# Reading a nanobody interface with a DUF1508 protein

The starting design is a 120-residue nanobody modelled against a DUF1508 domain-containing protein. The structures and every effect on binding described here come from computation, not from measurement.

Target sequence: MASFVITKRFSGDYKFELTSRKGKTIFTSKAYELRMDCESDVEYVRSAFQTCSFVKFKTTGGKFFFRLVIGDVVMATSRKYTTELMVQKGIDEIVKYGSEAEILDFSNNDFKFED

Starting nanobody: QVQLVESGGALVQPGGSLRLSCAASGFTSSTYRESWYRQAPGKEREWVAAIYSPNGYTSYEDSVKGRFTISRDDARNTVYLQMNSLKPEDTAVYYCARADYSEYKMKTYWGQGTQVTVSS

The two are predicted to dock like this:
């Protein structure tokens, strides 16, 4: 099952990603100045997988990706895939299972790590 | 030239009600998010509620669910926060915010804030 992951970039901006069970990024949001705006849009995107648009693109290097669009706003951009079929399979899995993704917030500075 | 102007903050008794307004001008986007945030003395600013346009999706922070309602009047380009069953914990400066989605980074525009005080 995929998970939404909220992180803080080195720049200080926040982002969300949808990640696979194996930790591979499926798509990444644009930057957010405020953590709460990022969190709000995660909830919105998760609620909208059945109604949003997944717009497919081909890179100049021959790879493929999609953008997740709600209304006229691009909410996220996918990783690159080697074939269009792989992009479509990725989209189909998001539509089928993505609304069940849990939200993990790693942007908080109070992490306790031993190592 | 964009502008958000809040109004409606006041001193009220616990259990009372208050409606905040936020009039927007100068924005041209047809798809956007409007939010209310609040900041109590010595605390970080926290999200309270959001409404997405044009689809009307709303969301609320858990502690205000069932007591607060966000809404908007498209003709007046104004967003409201109806606050019922107010508690002393709701005391804060309330800010209206509107999100501008750009190619690089989401940009949030803020109003000046309006003070809400809930005191017995």
């Amino acid at each position: 099952m995929a998970s939404f992951v909220i992180t803080k970039r080195f720049s200080g901006d926040y982002k969300f990603e949808l990640t696979s069970r194996k930790g591979k990024t499926i798509f990444t949001s644009k930057a957010y100045e405020l953590r709460m705006d990022c969190e709000s849009d995660v909830e919105y995107v998760r609620s909208a997988f059945q109604t949003c648009s997944f717009v497919k693109f081909k890179t100049t290097g021959g790879k493929f990706f999609f953008r997740l669009v709600i209304g006229d706003v691009v909410m996220a951009t996918s990783r690159k895939y080697t074939t269009e079929l792989m992009v479509q399979k990725g989209i189909d899995e998001i539509v089928k299972y993505g609304s069940e993704a849990e939200i993990l917030d790693f942007s908080n500075n109070d992490f306790k790590f031993e190592d | 030239q964009v502008q958000l102007v809040e109004s409606g903050g006041a001193l009220v008794q616990p259990g009372g009600s208050l409606r905040l307004s936020c009039a927007a001008s100068g924005f041209t986007s047809s798809t956007y998010r409007e939010s209310w945030y609040r900041q109590a003395p010595g605390k970080e600013r926290e999200w309270v509620a959001a409404i997405y346009s044009p689809n009307g999706y709303t969301s609320y922070e858990d502690s205000v669910k069932g007591r607060f309602t966000i809404s908007r009047d498209d003709a007046r380009n104004t967003v409201y926060l109806q606050m019922n069953s107010l508690k002393p914990e709701d005391t804060a400066v309330y800010y209206c915010a509107r999100a501008d989605y750009s190619e690089y980074k989401m940009k949030t525009y803020w109003g000046q804030g309006t003070q809400v005080t809930v005191s017995s």

Numbering runs sequentially along each chain, not by an antibody scheme. Residues belong to the nanobody unless identified as the target's.

The nanobody sits across a target helix bearing the acidic D37 and D41 and the aromatic Y44, and all three binding loops take part. In CDR1, R33 pairs with those acids, while S30 and T31 reach target D72. CDR2 gathers around target Y44, and CDR3 runs along the target loop from K30 to E33. Framework residues Y37 and W47 cover target M36, and W110 rests on target L34. Each step is compared with the reference, the best design so far.

## 1. Y57→K

Y57 in CDR2 lies against target Y44 and S47. With lysine there, predicted binding is weaker. The variant has no reliable pose, so its contacts cannot be read, but a flexible, charged chain is probably a poor substitute for a flat ring.

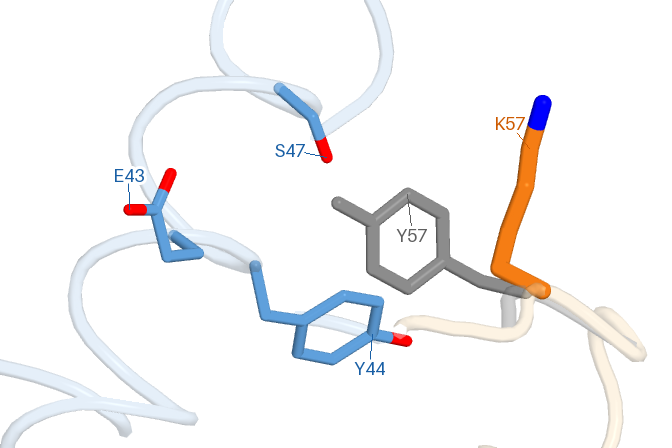
Y57→K overlaid on the reference pose near target E43, Y44 and S47, with the old side chain gray, the new one orange and target residues blue. Dashes in these pictures mark polar contacts in a single prediction; some don't hold up in repeat predictions, and the text doesn't count them.

## 2. R33→N

R33 forms salt bridges with target D37 and D41, hydrogen-bonds to the backbone of the former and touches target S40. The change is computed to be unfavorable. No dependable placement emerges, plausibly because asparagine has neither the reach nor the charge to pair with these acids.

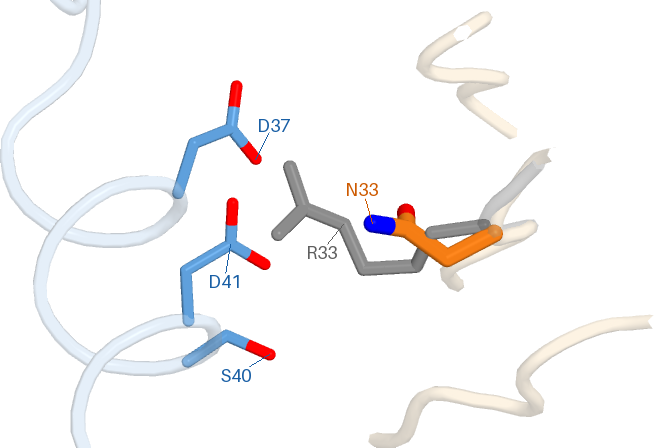
R33→N overlaid on the reference pose, with target D37, S40 and D41.

## 3. Y57→N

A small, neutral amide replaces the ring that rests on target Y44 and S47. Predicted affinity is lower, and the starting design remains the reference. The pose is again uncertain. Since neutral and charged replacements both lose ground, the missing ring is the likely common cause.

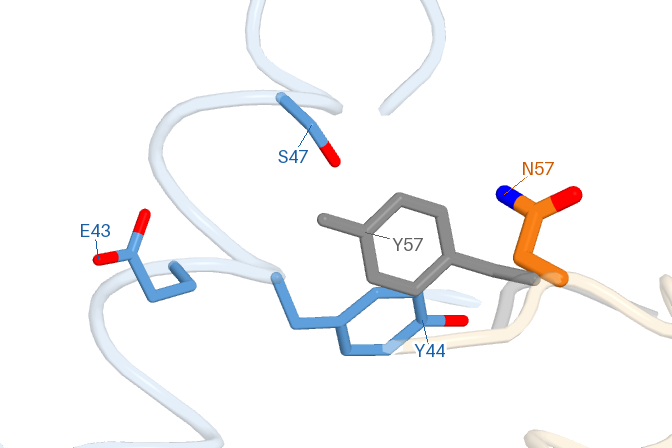
Y57→N overlaid on the reference pose, with target E43, Y44 and S47.

## 4. N55→D and Y104→D

N55 in CDR2 touches and hydrogen-bonds to target Y44, while Y104 in CDR3 only grazes target K30 and A31. The calculation favors the pair, and both changes enter the reference.

The aspartates keep essentially the same contacts, so these do not explain the gain. D55 may accept a stronger hydrogen bond, or D104 may suit the positive charge of target K30, but neither can be credited separately.

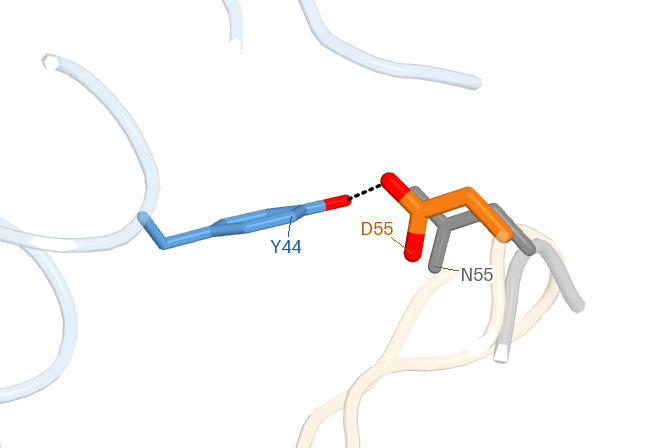
N55→D beside target Y44.

## 5. M106→Q

M106 in CDR3 leans on target Y32 and shares a backbone hydrogen bond with target A31. Predicted binding is stronger with glutamine, which is carried forward.

Q106 preserves both interactions and adds a hydrogen bond to target D41, while the D104 backbone gains one to target A31. Glutamine is about as long as methionine, and its polar tip probably fits this acidic neighborhood better.

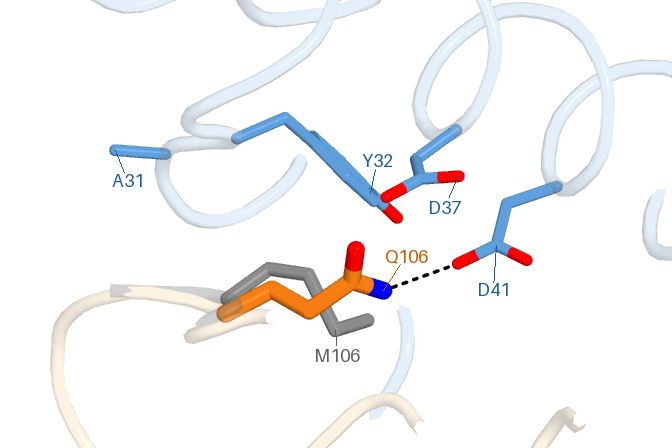
M106→Q among target A31, Y32, D37 and D41.

## 6. S30→D and E103→M

S30 in CDR1 hydrogen-bonds to target D72, and E103 in CDR3 just brushes target K30. Together the changes make predicted affinity much lower, and neither is kept.

D30 puts a negative charge beside target D72 in place of the hydrogen bond. M103 stays at the margin, and D104 loses its backbone bond to target A31. Repulsion is a plausible cause, although removing the glutamate may also matter.

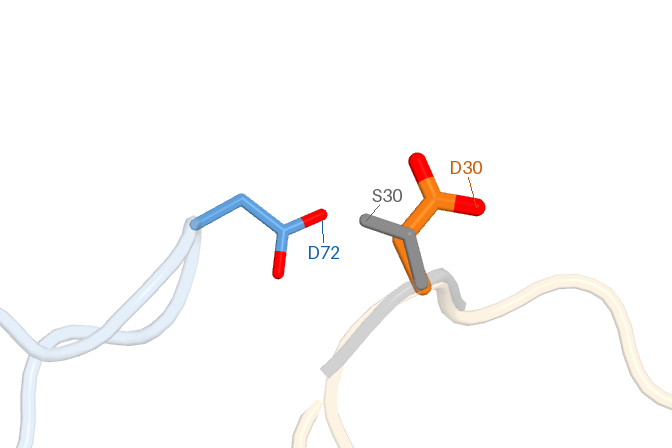
S30→D next to target D72.

## 7. R33→N

This change returns in the updated reference, where R33 still bridges target D37 and D41. It is strongly disfavored by the calculation, so arginine stays. Once more there is no trustworthy pose, suggesting that the changes adopted elsewhere cannot stand in for these salt bridges.

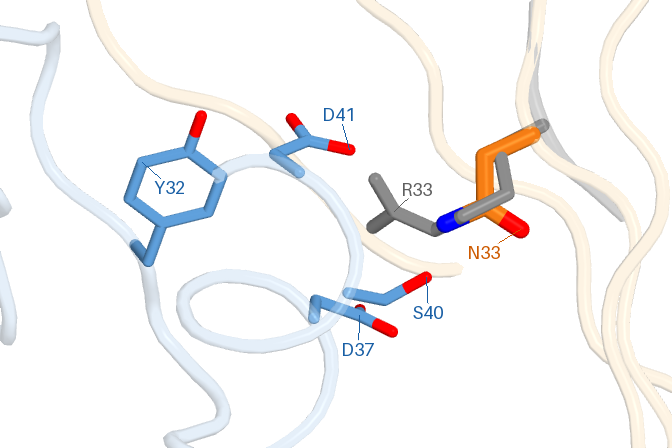
R33→N with target Y32, D37, S40 and D41.

## 8. T31→I and K105→I

T31 in CDR1 hydrogen-bonds to the side chain and backbone of target D72 and touches target V73. K105 in CDR3 lies across target D13, A31 and E33, forming a salt bridge with the aspartate. Predicted binding is far weaker, and the pair is dropped.

I31 retains only the contact with target V73, and I105 only that with target A31. The backbone bond from D104 to target A31 also disappears. Lost polar bonds and reduced packing could both contribute.

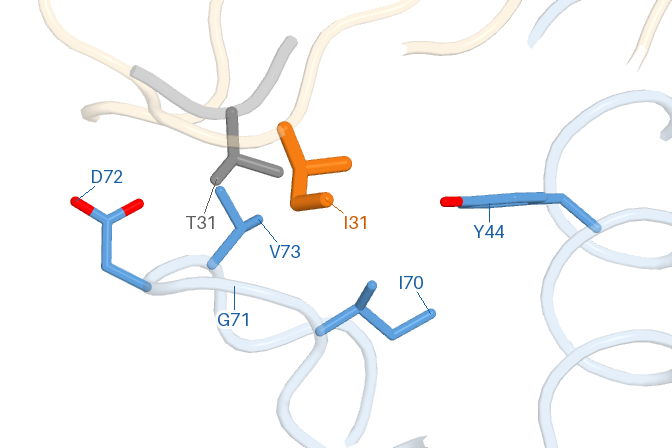
T31→I near target Y44, I70, G71, D72 and V73.

## 9. P54→V

P54 in CDR2 has no consistent contact with the target. Valine is computed to be unfavorable, leaving the reference as it is.

V54 reaches target I70 and Y101 now touches target K30, but T31 loses its bond to the backbone of target D72. Proline restricts backbone motion, so it may help by holding the loops in a useful shape.

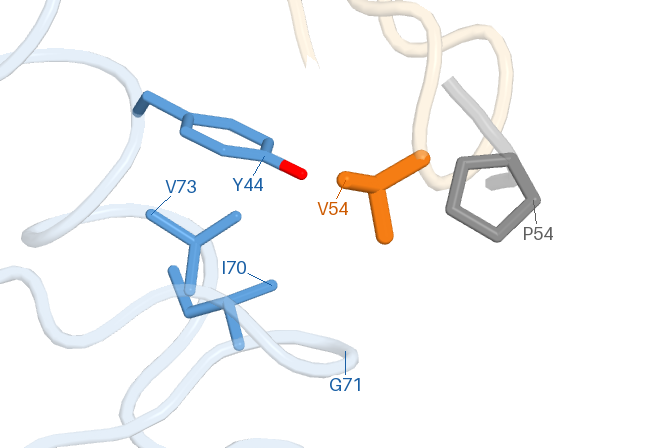
P54→V near target Y44, I70, G71 and V73.

## 10. K105→W

Here K105 changes alone, from a lysine that spans target D13, A31 and E33 and pairs its charge with the first. Predicted affinity is higher, and W105 joins the reference.

Tryptophan covers the same residues without the salt bridge. Target K30 also gains packing from Y101 and a hydrogen bond from the E103 backbone. Broad coverage thus seems more useful here than positive charge, and the smaller isoleucine of step 8 supplies neither.

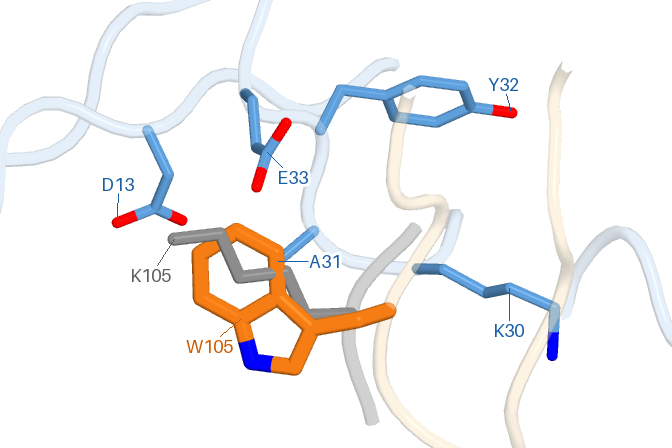
K105→W with target D13, K30, A31, Y32 and E33.

## 11. E103→Y

E103 now hydrogen-bonds through its backbone to target K30. The calculation heavily disfavors tyrosine, and glutamate is retained.

Y103 loses that bond and only skims the lysine, while R33 picks up a contact with target S40. The acidic side chain may help draw this loop toward target K30, which would also be consistent with step 6.

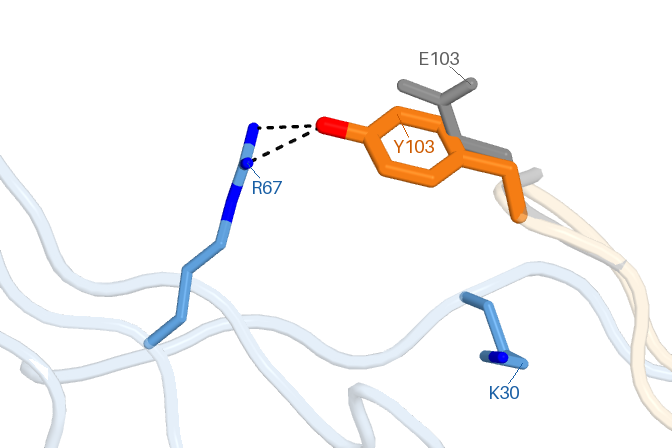
E103→Y near target K30 and R67.

## 12. D55→I

D55 sits against target Y44 and hydrogen-bonds to it. With isoleucine, predicted binding is much weaker, so D55 stays.

I55 touches target Y44 and I70, but its side chain cannot hydrogen-bond, and T31 loses its link to the backbone of target D72. As in step 9, added nonpolar contact apparently fails to repay the lost polar bonds.

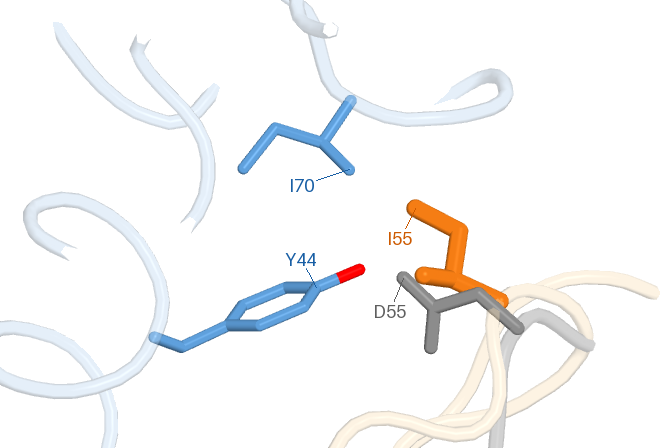
D55→I beside target Y44 and I70.

## 13. T31→N

T31, bonded to target D72 and resting on target V73, now receives a polar replacement. Predicted affinity falls sharply, and the change is discarded.

N31 still touches target V73 but makes no hydrogen bond to target D72, and E103 loses its bond to target K30. Polarity alone seems insufficient: the placement of threonine's hydroxyl probably matters.

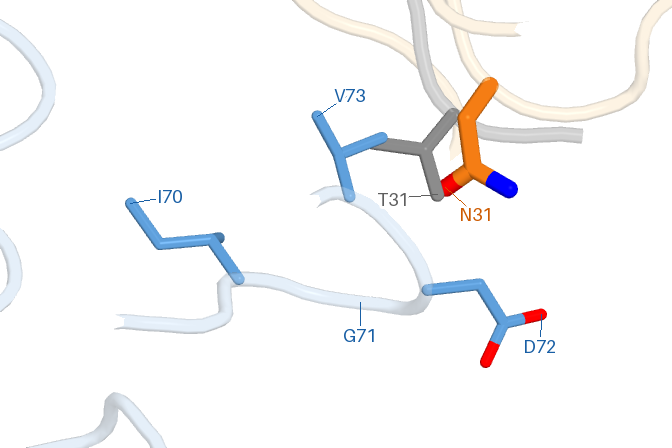
T31→N with target I70, G71, D72 and V73.

## 14. D104→T

D104 meets target A31 through a hydrogen bond between their backbones. Threonine is computed to be very unfavorable and is not adopted.

That bond survives, but the one from neighboring E103 to target K30 is lost. Aspartate may act indirectly, through its charge or through a loop shape that branched threonine disturbs.

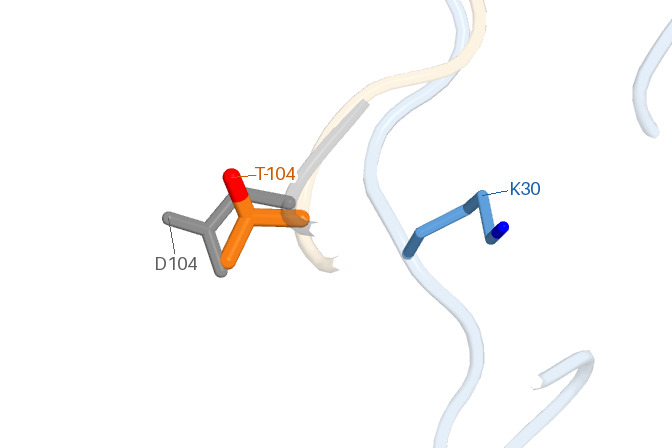
D104→T near target K30.

## 15. D104→E

The same aspartate, with its backbone bond to target A31, is lengthened by one carbon while keeping its charge. Predicted binding is weaker, and the reference is unchanged.

The backbone bond persists, but Y101 slips off target K30 and W105 off target E33. The penalty is smaller than with threonine, suggesting that both negative charge and side-chain shape count.

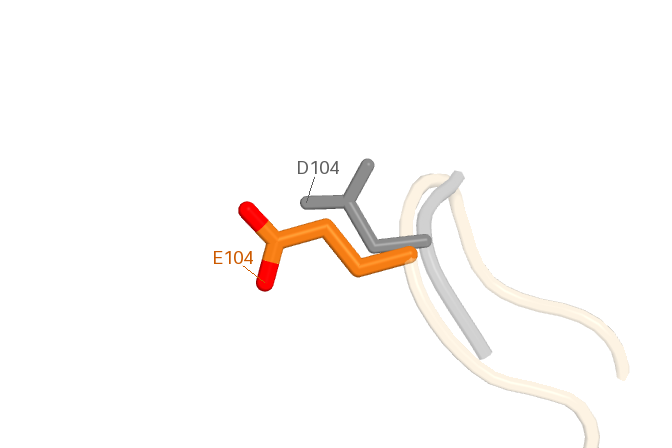
D104→E, with no target residue close enough to be drawn.

## 16. Y57→R

Y57 still lies on target Y44 and S47, and arginine offers a long chain with a flat, charged tip. Predicted affinity is far lower, so tyrosine remains. The variant cannot be placed reliably, as with lysine and asparagine, which strengthens the inference that this patch prefers an aromatic ring.

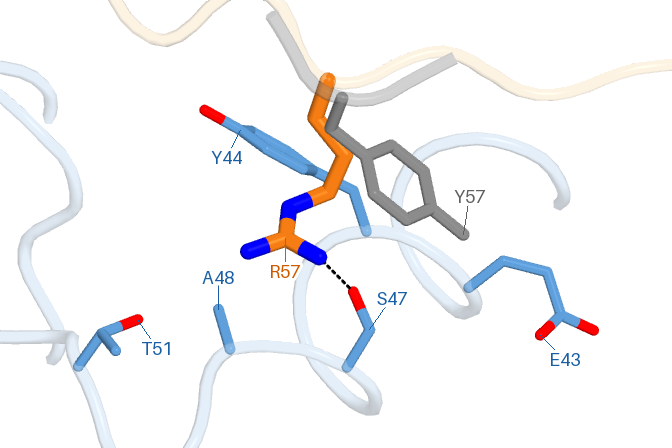
Y57→R near target E43, Y44, S47, A48 and T51.

## The final design and what the target wants

The best design overall carries N55→D, Y104→D, K105→W and M106→Q.

Final nanobody: QVQLVESGGALVQPGGSLRLSCAASGFTSSTYRESWYRQAPGKEREWVAAIYSPDGYTSYEDSVKGRFTISRDDARNTVYLQMNSLKPEDTAVYYCARADYSEDWQKTYWGQGTQVTVSS

Its predicted binding is much stronger than that of the starting design, although the modelled interface is only moderately certain. The hydrogen bond from Q106 to target D41 is absent from the final model, so that explanation remains tentative.

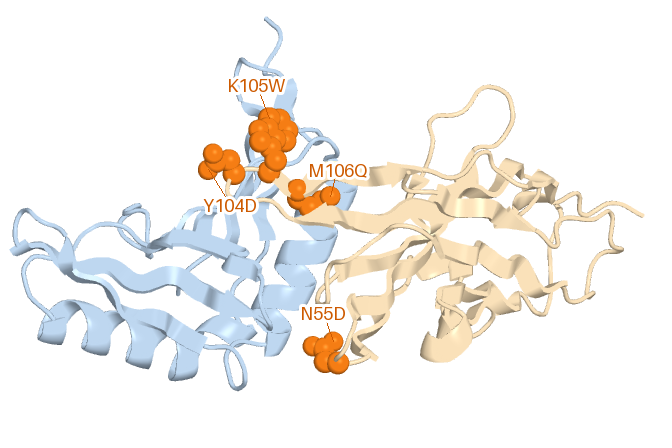
The final complex, with the target pale blue, the nanobody pale orange and side chains that differ from the start as orange spheres.

Along the target helix, the predictions favor a long, positive R33 facing target D37 and D41, with an aromatic Y57 and a hydrogen-bonding D55 around target Y44. Beside target D72, they favor the small hydroxyl side chain of T31, and probably that of S30. In CDR3, they favor acidic E103 and D104 near target K30, a broad ring at 105 and a polar glutamine at 106. Y52, Y101, T108 and the framework aromatics also line the interface, but no step tests them.

The calculations argue against removing the charge at 33, the ring at 57 or the proline at 54, and probably against placing an acid beside target D72. They also disfavor trading hydrogen bonds for nonpolar contact with target I70. Even a conservative change, such as aspartate to glutamate at 104, can lower predicted affinity where the side chain hardly meets the target.